# Side-chain recognition between a nanobody and CutA

The target was CutA, a divalent-cation tolerance protein from Gammaproteobacteria, and the binder was a 116-residue nanobody (VHH). All structures and outcomes described here are unverified predictions from a structural model.

Target sequence: MEKDHNYLLLLTTCPNMEVARALAQHLLENHLVACVNMLPHIHSMYLWQDQIMNDAEALLLFKTRREHYATIEQILSQKHPYDVPELIAIPIVTGLPRYLAWIDSVVMGKNQESHPKIGLHHEN

Starting nanobody: QVQLVESGGGLVQPGGRLRLSCAASGFTYPINMMQWYRQSPGTERELVAAIKLASGITDYGDSVKGRFTISRDNAKTTVYLEMNSLKPEDTATYYCSAVQIRSEYWGRGTQVTVSS

Structure prediction before any mutation:
């Protein structure tokens, strides 16, 4: 069996919670992510033109399936206020089977088989 | 020096219309997106509308879709908010913001009051 990482944790940062909530709402409503965790008060340091910059931001963590990455990337390129937003993917190497099945039930699309015993609000 | 100046606020009756302007100056790098926010006393600030300056792609908050239109004039580095079918619930201070690569800048706001 292939050791492909079917589930992703995606990270992005936003300038404020208003943007964060709007992005989270849009992605959830379109069933592109199953869950968004929002950390509203992070301190970001980064290099810009040889200077260390400091910003207060919000951090968003999305849980979803790999096949939705390209669509999420496209949406962020359109809706995110940053010119080059942070959007990175971390493979979820393992997780509680019923939790992963729940992710499937929420974001299920055109190219996936349902796992047996999906225990949340979905049958697949 | 970076500056955002809102104008066009005022008192209007329900069903009326207003046009807000936000002029940006002093930016030494291209602005990626300009946005309108609003806040009423005792409430949280709300994202109203956004426009990417290069592409013209727009987005709106659910409460204003179909009634408000954001537009741009890149020659003047200015964005506008056309507000139609105004309701008392639209009463707020309206703030403009501009985002370059990652830096966010704010104007001082302009008051919109919708009442009979």
């Amino acid at each position: 069996m292939e050791k492909d990482h079917n589930y992703l944790l995606l990270l992005t940062t936003c300038p404020n919670m208003e943007v964060a909530r709007a992005l989270a709402q849009h992605l959830l409503e379109n069933h592109l992510v199953a869950c968004v965790n929002m950390l509203p008060h992070i301190h970001s340091m980064y290099l810009w033109q040889d200077q260390i910059m400091n910003d207060a931001e919000a951090l968003l963590l999305f849980k979803t399936r790999r096949e939705h990455y390209a669509t999420i990337e496209q949406i962020l390129s359109q809706k995110h206020p940053y010119d080059v937003p942070e959007l990175i993917a971390i493979p979820i190497v393992t997780g509680l089977p019923r939790y992963l099945a729940w992710i499937d039930s929420v974001v299920m699309g055109k190219n996936q088989e349902s796992h047996p015993k999906i225990g949340l609000h979905h049958e697949n | 020096q970076v500056q955002l100046v809102e104008s066009g606020g005022g008192l209007v009756q329900p069903g009326g219309r207003l046009r807000l302007s936000c002029a940006a100056s002093g930016f030494t790098y291209p602005i990626n997106m300009m946005q309108w926010y609003r806040q009423s006393p005792g409430t949280e600030r709300e994202l109203v509308a956004a426009i990417k300056l290069a592409s013209g792609i727009t987005d709106y908050g659910d409460s204003v879709k179909g009634r408000f239109t954001i537009s741009r004039d890149n020659a003047k580095t200015t964005v506008y908010l056309e507000m139609n079918s105004l309701k008392p619930e639209d009463t707020a201070t309206y703030y403009c913001s501009a985002v370059q690569i990652r830096s966010e800048y704010w104007g001082r706001g302009t008051q919109v009051t919708v009442s009979s």

The site on CutA included strand residues Y46, W48 and E57, a loop running from H80 to V84, the helical stretch S77 to K79, and a patch around P15, N16 and E18. Numbering is sequential along each chain and follows no antibody scheme. Each round made one or more replacements in the template, meaning the best design up to that point, and was compared with it.

## Round 1: Y29F and K52L

The nanobody's Y29, in CDR1, lay against target W48 and Q49 and hydrogen-bonded to Q49. Its K52, in CDR2, touched Q78 and hydrogen-bonded to the backbone of S77 and H80. Together, Y29F and K52L were predicted to destabilize the complex severely, and no reliable binding arrangement emerged. Both removed hydrogen-bonding groups, but their effects could not be separated.

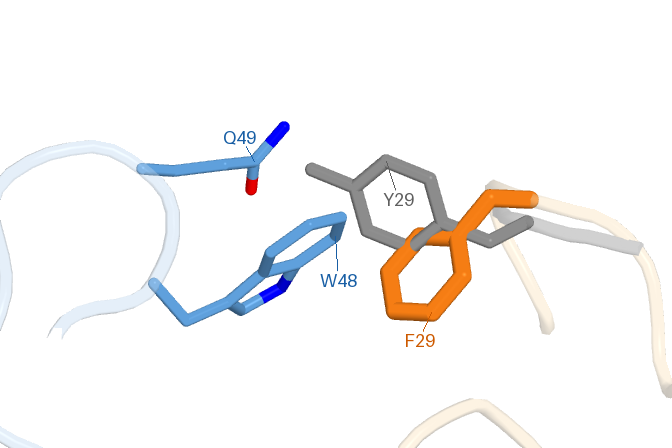
Y29F, overlaid on the template's pose near target W48 and Q49, with the old side chain gray, the new one orange and target residues blue. Throughout, dashed lines are the polar contacts of just the one model drawn; the discussion ignores those that don't recur across predictions.

## Round 2: M33D

M33D put a short, acidic side chain in place of a CDR1 methionine that rested on target P81. Predicted binding was greatly reduced, and the model could not place the nanobody with confidence. A proline ring offers nothing to offset the cost of stripping water from a carboxylate, which probably made aspartate a poor neighbor.

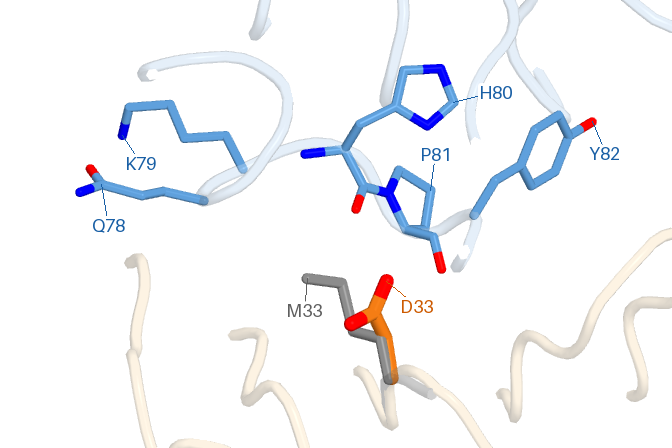
M33D, overlaid on the template's pose, with target residues Q78 to Y82.

## Round 3: V99T

In CDR3, V99 sat against the rings of target P81 and Y82. V99T kept the branched shape but exchanged a methyl group for a hydroxyl. The replacement was predicted to be strongly destabilizing and left the pose uncertain. Since the two side chains are similar in size, the likely problem was polarity at a nonpolar contact.

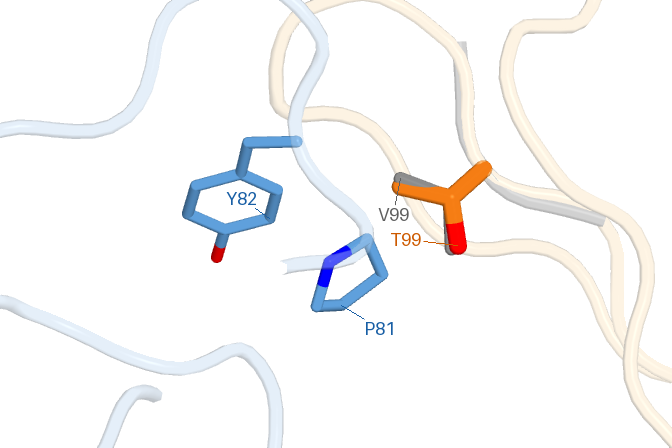
V99T beside target P81 and Y82.

## Round 4: I101F

I101F introduced an aromatic ring at a CDR3 position where isoleucine touched only target W48. It was predicted to stabilize the complex, and the variant became the template.

F101 contacted Y46, W48 and V84, and its backbone hydrogen-bonded to that of D83. The broad ring appeared to span a hydrophobic patch that isoleucine had only partly covered, outweighing the loss of a hydrogen bond between the nanobody's R102 and target T13.

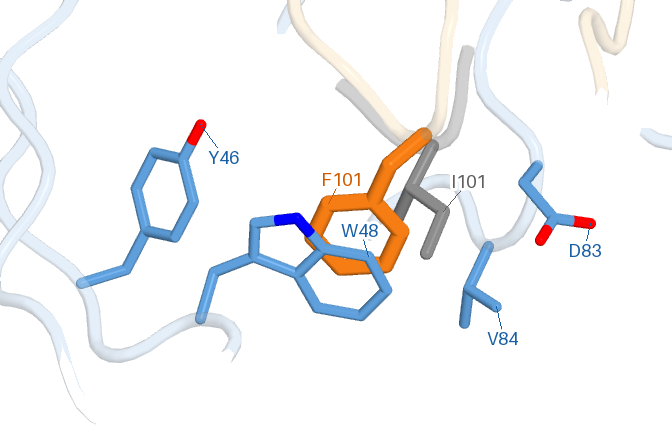
I101F among target Y46, W48, D83 and V84.

## Round 5: V99T and F101R

This round combined V99T, at the contact with target P81 and Y82, with F101R, at the contact with Y46, W48, D83 and V84. Predicted binding fell sharply, with no dependable pose. Two nonpolar side chains had become polar or charged at once. V99T had already been damaging on the earlier template, so the arginine's share could not be judged here.

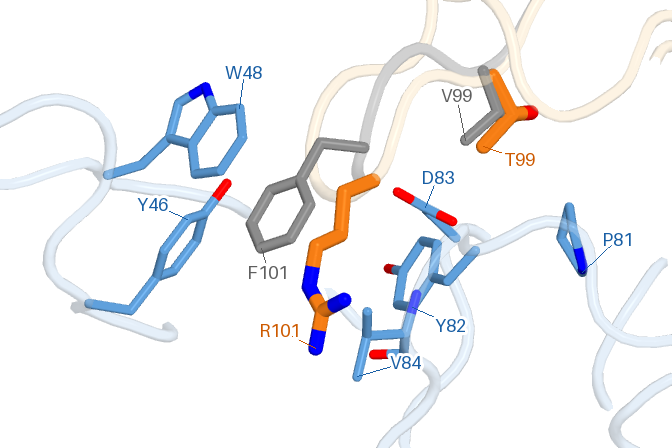
V99T and F101R, overlaid on the template's pose, with target Y46, W48 and P81 to V84.

## Round 6: K52I

K52I replaced the CDR2 lysine that touched target Q78 and bonded to the backbone of S77 and H80. The model predicted a large destabilization. Isoleucine merely grazed Q78, and both hydrogen bonds were gone. Lysine's long reach and terminal amine probably suited the backbone carbonyls near the end of this helix. Leucine in round 1 would have lacked the same features.

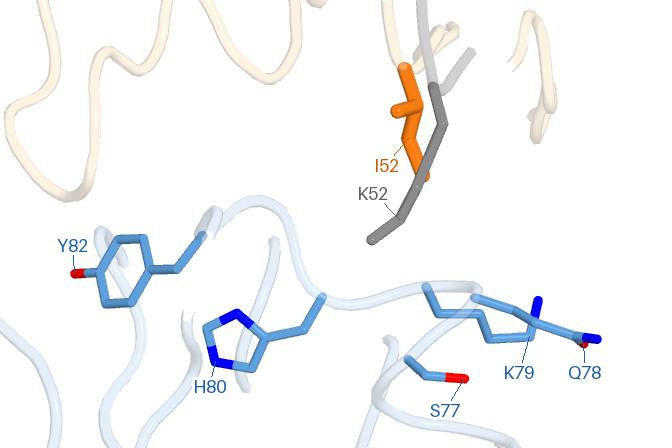
K52I near target S77, Q78, K79, H80 and Y82.

## Round 7: E104L

The CDR3 residue E104 lay along target P15 and hydrogen-bonded to N16. With E104L, predicted binding was reduced. Leucine made only glancing contact with either residue. Glutamate could apparently serve both neighbors, its methylene groups meeting the proline and its carboxylate the asparagine, whereas leucine had no polar tip.

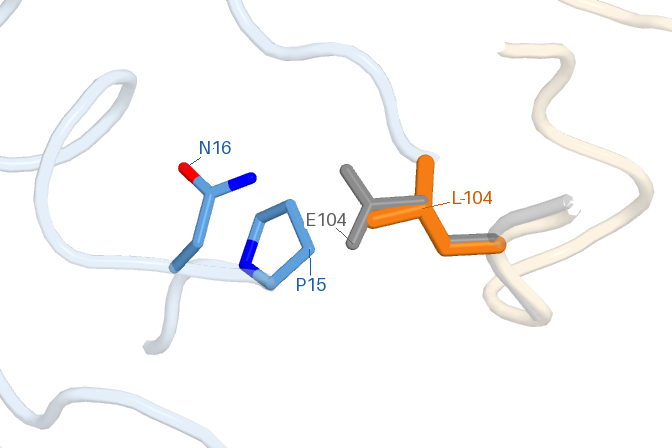
E104L beside target P15 and N16.

## Round 8: E104I

E104I placed a β-branched side chain at the same contact with target P15 and N16. It was predicted to destabilize the complex. Isoleucine brushed N16 and no longer engaged P15. Two differently shaped hydrocarbons had now fallen short, suggesting that the polar interaction mattered more than added hydrophobicity.

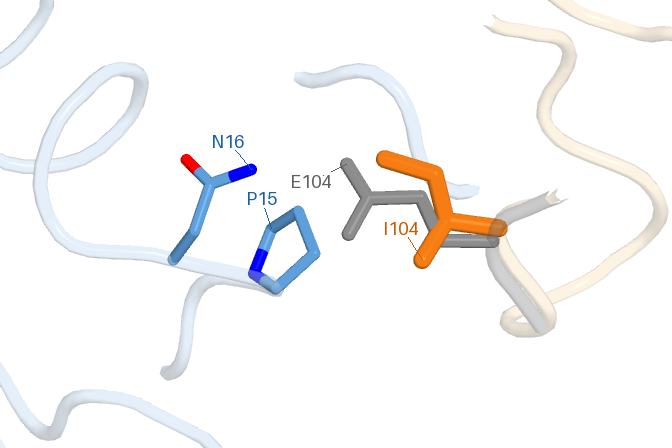
E104I beside target P15 and N16.

## Round 9: F101M

F101M substituted a flexible chain for the ring that covered target Y46, W48 and V84 and whose backbone bonded to D83. Predicted binding was reduced. Methionine kept the W48 contact and the backbone bond but lost Y46 and V84. The nanobody's Y29 gained a hydrogen bond to target Q49, which apparently did not make up for the smaller packing surface.

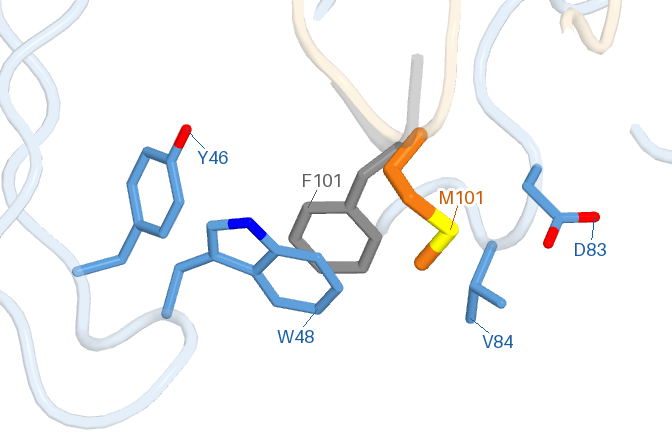
F101M among target Y46, W48, D83 and V84.

## Round 10: V99R

V99R brought a long, positively charged side chain to the valine's place against target P81 and Y82. The complex was predicted to be much less stable, and the nanobody had no well-defined position. Arginine added both bulk and charge, and either could have disrupted a contact that seemed to suit a compact, nonpolar residue.

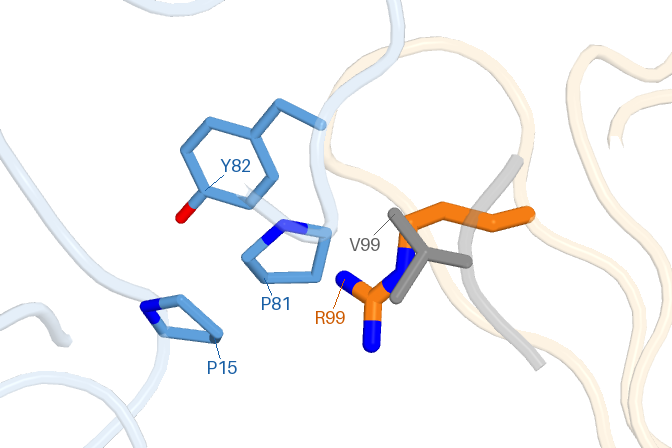
V99R near target P15, P81 and Y82.

## Round 11: R102L

R102, in CDR3, lay against target Y46 and Y82 and formed a salt bridge with E57. R102L greatly reduced predicted binding and yielded no trustworthy pose. Leucine could in principle pack against tyrosines, but it was shorter and offered E57 no counter-charge, which may explain the loss.

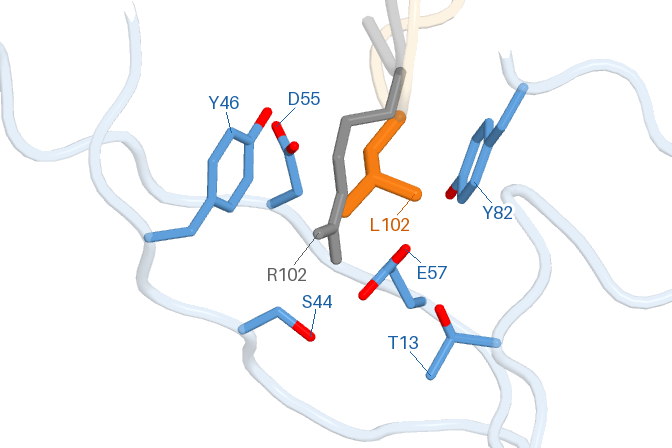
R102L, overlaid on the template's pose, with target T13, S44, Y46, D55, E57 and Y82.

## Round 12: R102K

R102K retained a positive charge at the position that met target Y46, Y82 and E57. It was predicted to destabilize the complex severely, again without a settled pose. Charge alone therefore seemed insufficient. Arginine's flat guanidinium group can lie against aromatic rings while donating several hydrogen bonds, a combination that neither lysine nor leucine provides.

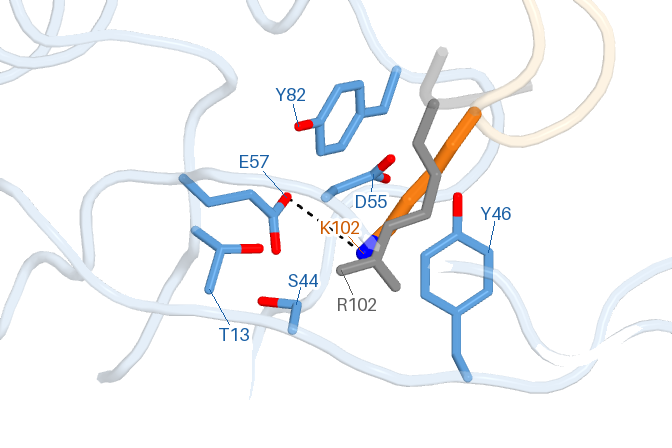
R102K with target T13, S44, Y46, D55, E57 and Y82.

## Round 13: Y29D

In the current template, the nanobody's Y29 rested on target W48 and hydrogen-bonded to D83. Y29D reduced predicted binding. Aspartate formed a hydrogen bond to Q49 but kept neither earlier contact. The missing ring was a likely cause, and a negative charge near D83 may have added to the cost.

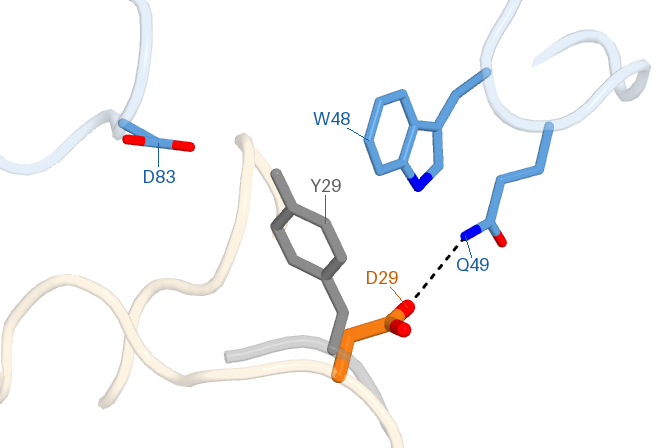
Y29D near target W48, Q49 and D83.

## Round 14: F101R

F101R was now made alone, at the contact with target Y46, W48, V84 and the D83 backbone. A large loss of stability was predicted. Arginine retained W48 and the backbone bond but gave up Y46 and V84, and the nanobody's Y29 also lost its packing against W48. Methionine had kept the same contacts at position 101 with a smaller penalty, so a charge on this hydrophobic patch probably did further harm.

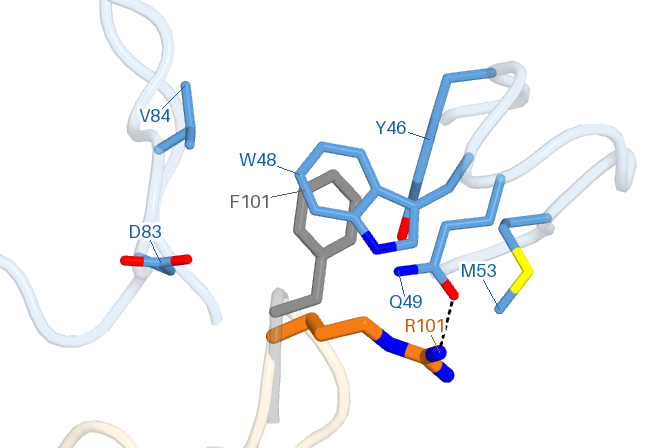
F101R with target Y46, W48, Q49, M53, D83 and V84.

## Round 15: F101L

F101L put a branched aliphatic side chain where phenylalanine touched target Y46, W48 and V84 and bonded through its backbone to D83. Predicted binding was reduced. Leucine reached both aromatic residues but lost V84 and the backbone hydrogen bond. Of the residues tried here, only phenylalanine made all four contacts, presumably because of its size and flat shape.

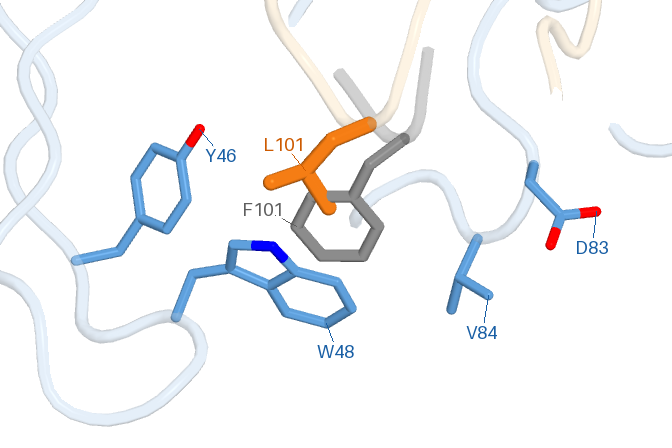
F101L among target Y46, W48, D83 and V84.

## Round 16: Q35L

Q35, at the end of CDR1, was only marginally in contact with target V19 and P81. With Q35L, predicted binding was improved, and this design became the template.

Leucine itself only skimmed V19. Elsewhere, the nanobody's Y29 gained a hydrogen bond to target Q49, and its M33 gained contact with K79. Removing an amide from nonpolar surroundings may have helped, but the direct contacts did not explain the gain.

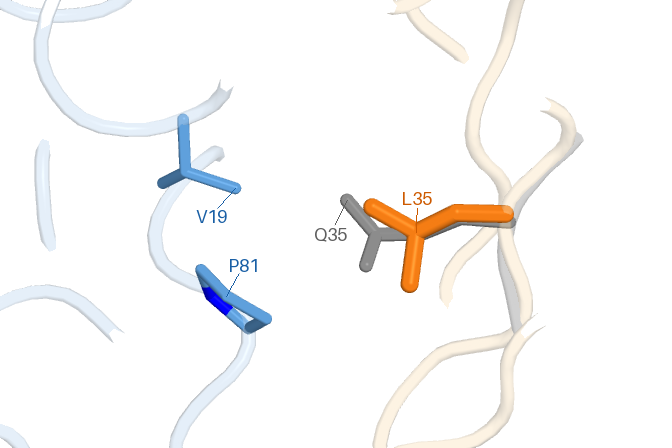
Q35L near target V19 and P81.

## Round 17: I57L

I57L exchanged one isomer for another at a CDR2 position lying against target Q78. Predicted binding was essentially unchanged, and the template kept isoleucine. Leucine made the same contact, although the nanobody's M33 lost its packing against target K79. The position seemed indifferent to this change in branching.

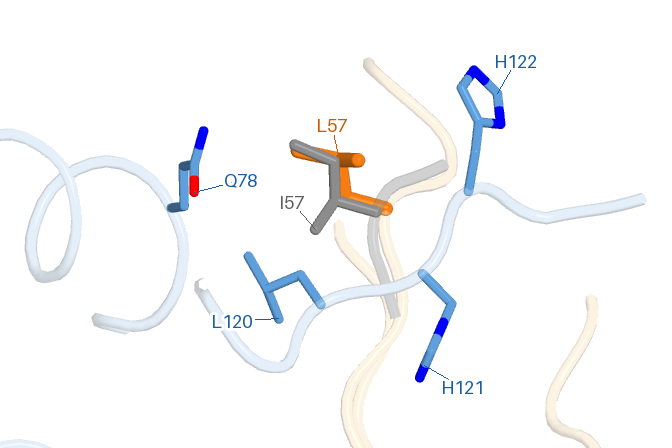
I57L with target Q78, L120, H121 and H122.

## Round 18: N32S and G56A

In CDR1, N32 touched target D83 and hydrogen-bonded to the backbone of P81 and Y82, while G56 in CDR2 had no consistent contact with CutA. N32S and G56A together were predicted to stabilize the complex, and both entered the template.

Serine kept the P81 bond and the D83 contact, and A56 still had no stable partner. The nanobody's K52 now bonded to the backbone of target Y82 instead of S77, while its Y29 left Q49 and bonded to D83. The smaller serine may have made room for this rearrangement, or alanine may have stiffened CDR2. Neither replacement was tested alone.

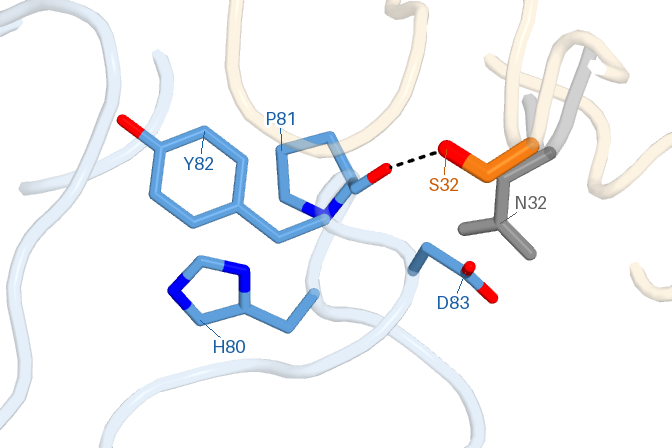
N32S beside target H80, P81, Y82 and D83.

## Round 19: S32T and V99F

The nanobody's S32 bonded to the backbone of target P81 and touched D83, and its V99 sat against P81 and Y82. S32T with V99F greatly reduced predicted binding, and the template stood.

Threonine preserved serine's contacts, and F99 added one with target P15. However, three interactions disappeared: nanobody K52 with the Y82 backbone, F101 with V84, and E104 with P15. The extra bulk probably displaced these neighbors, although the blame could not be assigned to one replacement.

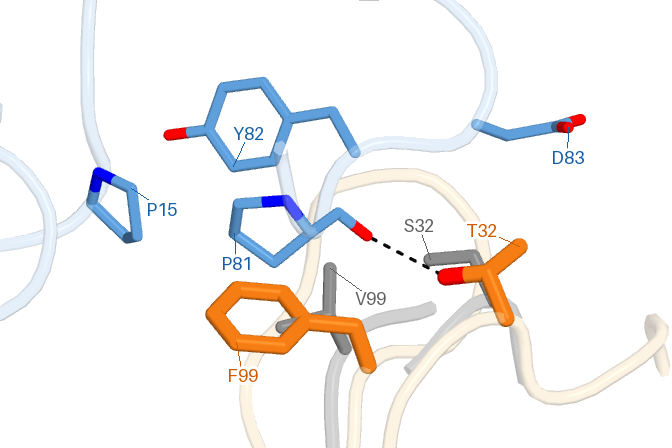
S32T and V99F with target P15, P81, Y82 and D83.

## The final design

The best design came from round 18 and carried N32S, Q35L, G56A and I101F. Its interface was modelled with confidence, and its predicted binding was greatly improved over that of the starting nanobody.

Final sequence: QVQLVESGGGLVQPGGRLRLSCAASGFTYPISMMLWYRQSPGTERELVAAIKLASAITDYGDSVKGRFTISRDNAKTTVYLEMNSLKPEDTATYYCSAVQFRSEYWGRGTQVTVSS

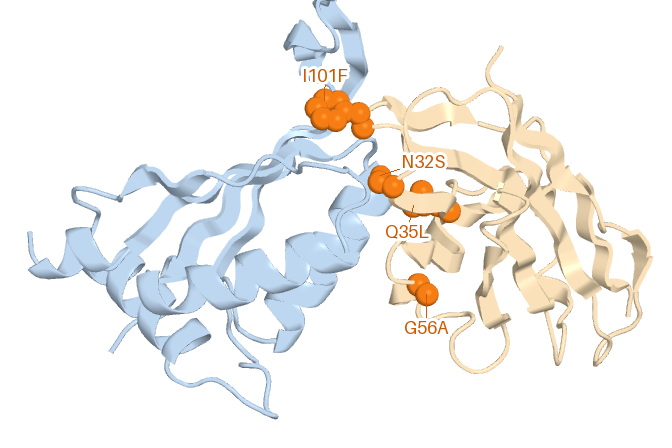
The final complex, with CutA in pale blue, the nanobody in pale orange and the side chains that differ from the start as orange spheres.

## What CutA asked of a binder

The predictions favored an interface centered on CDR3: a compact, nonpolar valine at 99 against target P81 and Y82, phenylalanine at 101 across Y46, W48 and V84, arginine at 102 meeting Y46, Y82 and E57, and glutamate at 104 beside P15 and N16.

Around this core, they favored tyrosine at 29 against target W48, methionine at 33 against P81, and lysine at 52 to bond to the target backbone. Leucine was preferred to glutamine at 35, serine at 32 and alanine at 56 helped as a pair, and 57 accepted isoleucine or leucine. Further salt bridges, from nanobody E44, R45 and D59 to target R21, E18 and K79 respectively, were present but untested.

The predictions disfavored charge at nanobody positions 29, 33, 99 and 101, aliphatic residues at 52, 102 and 104, and probably extra bulk at 99. Even the seemingly conservative V99T and R102K carried large predicted costs, so the modelled site favored a close match in both shape and polarity.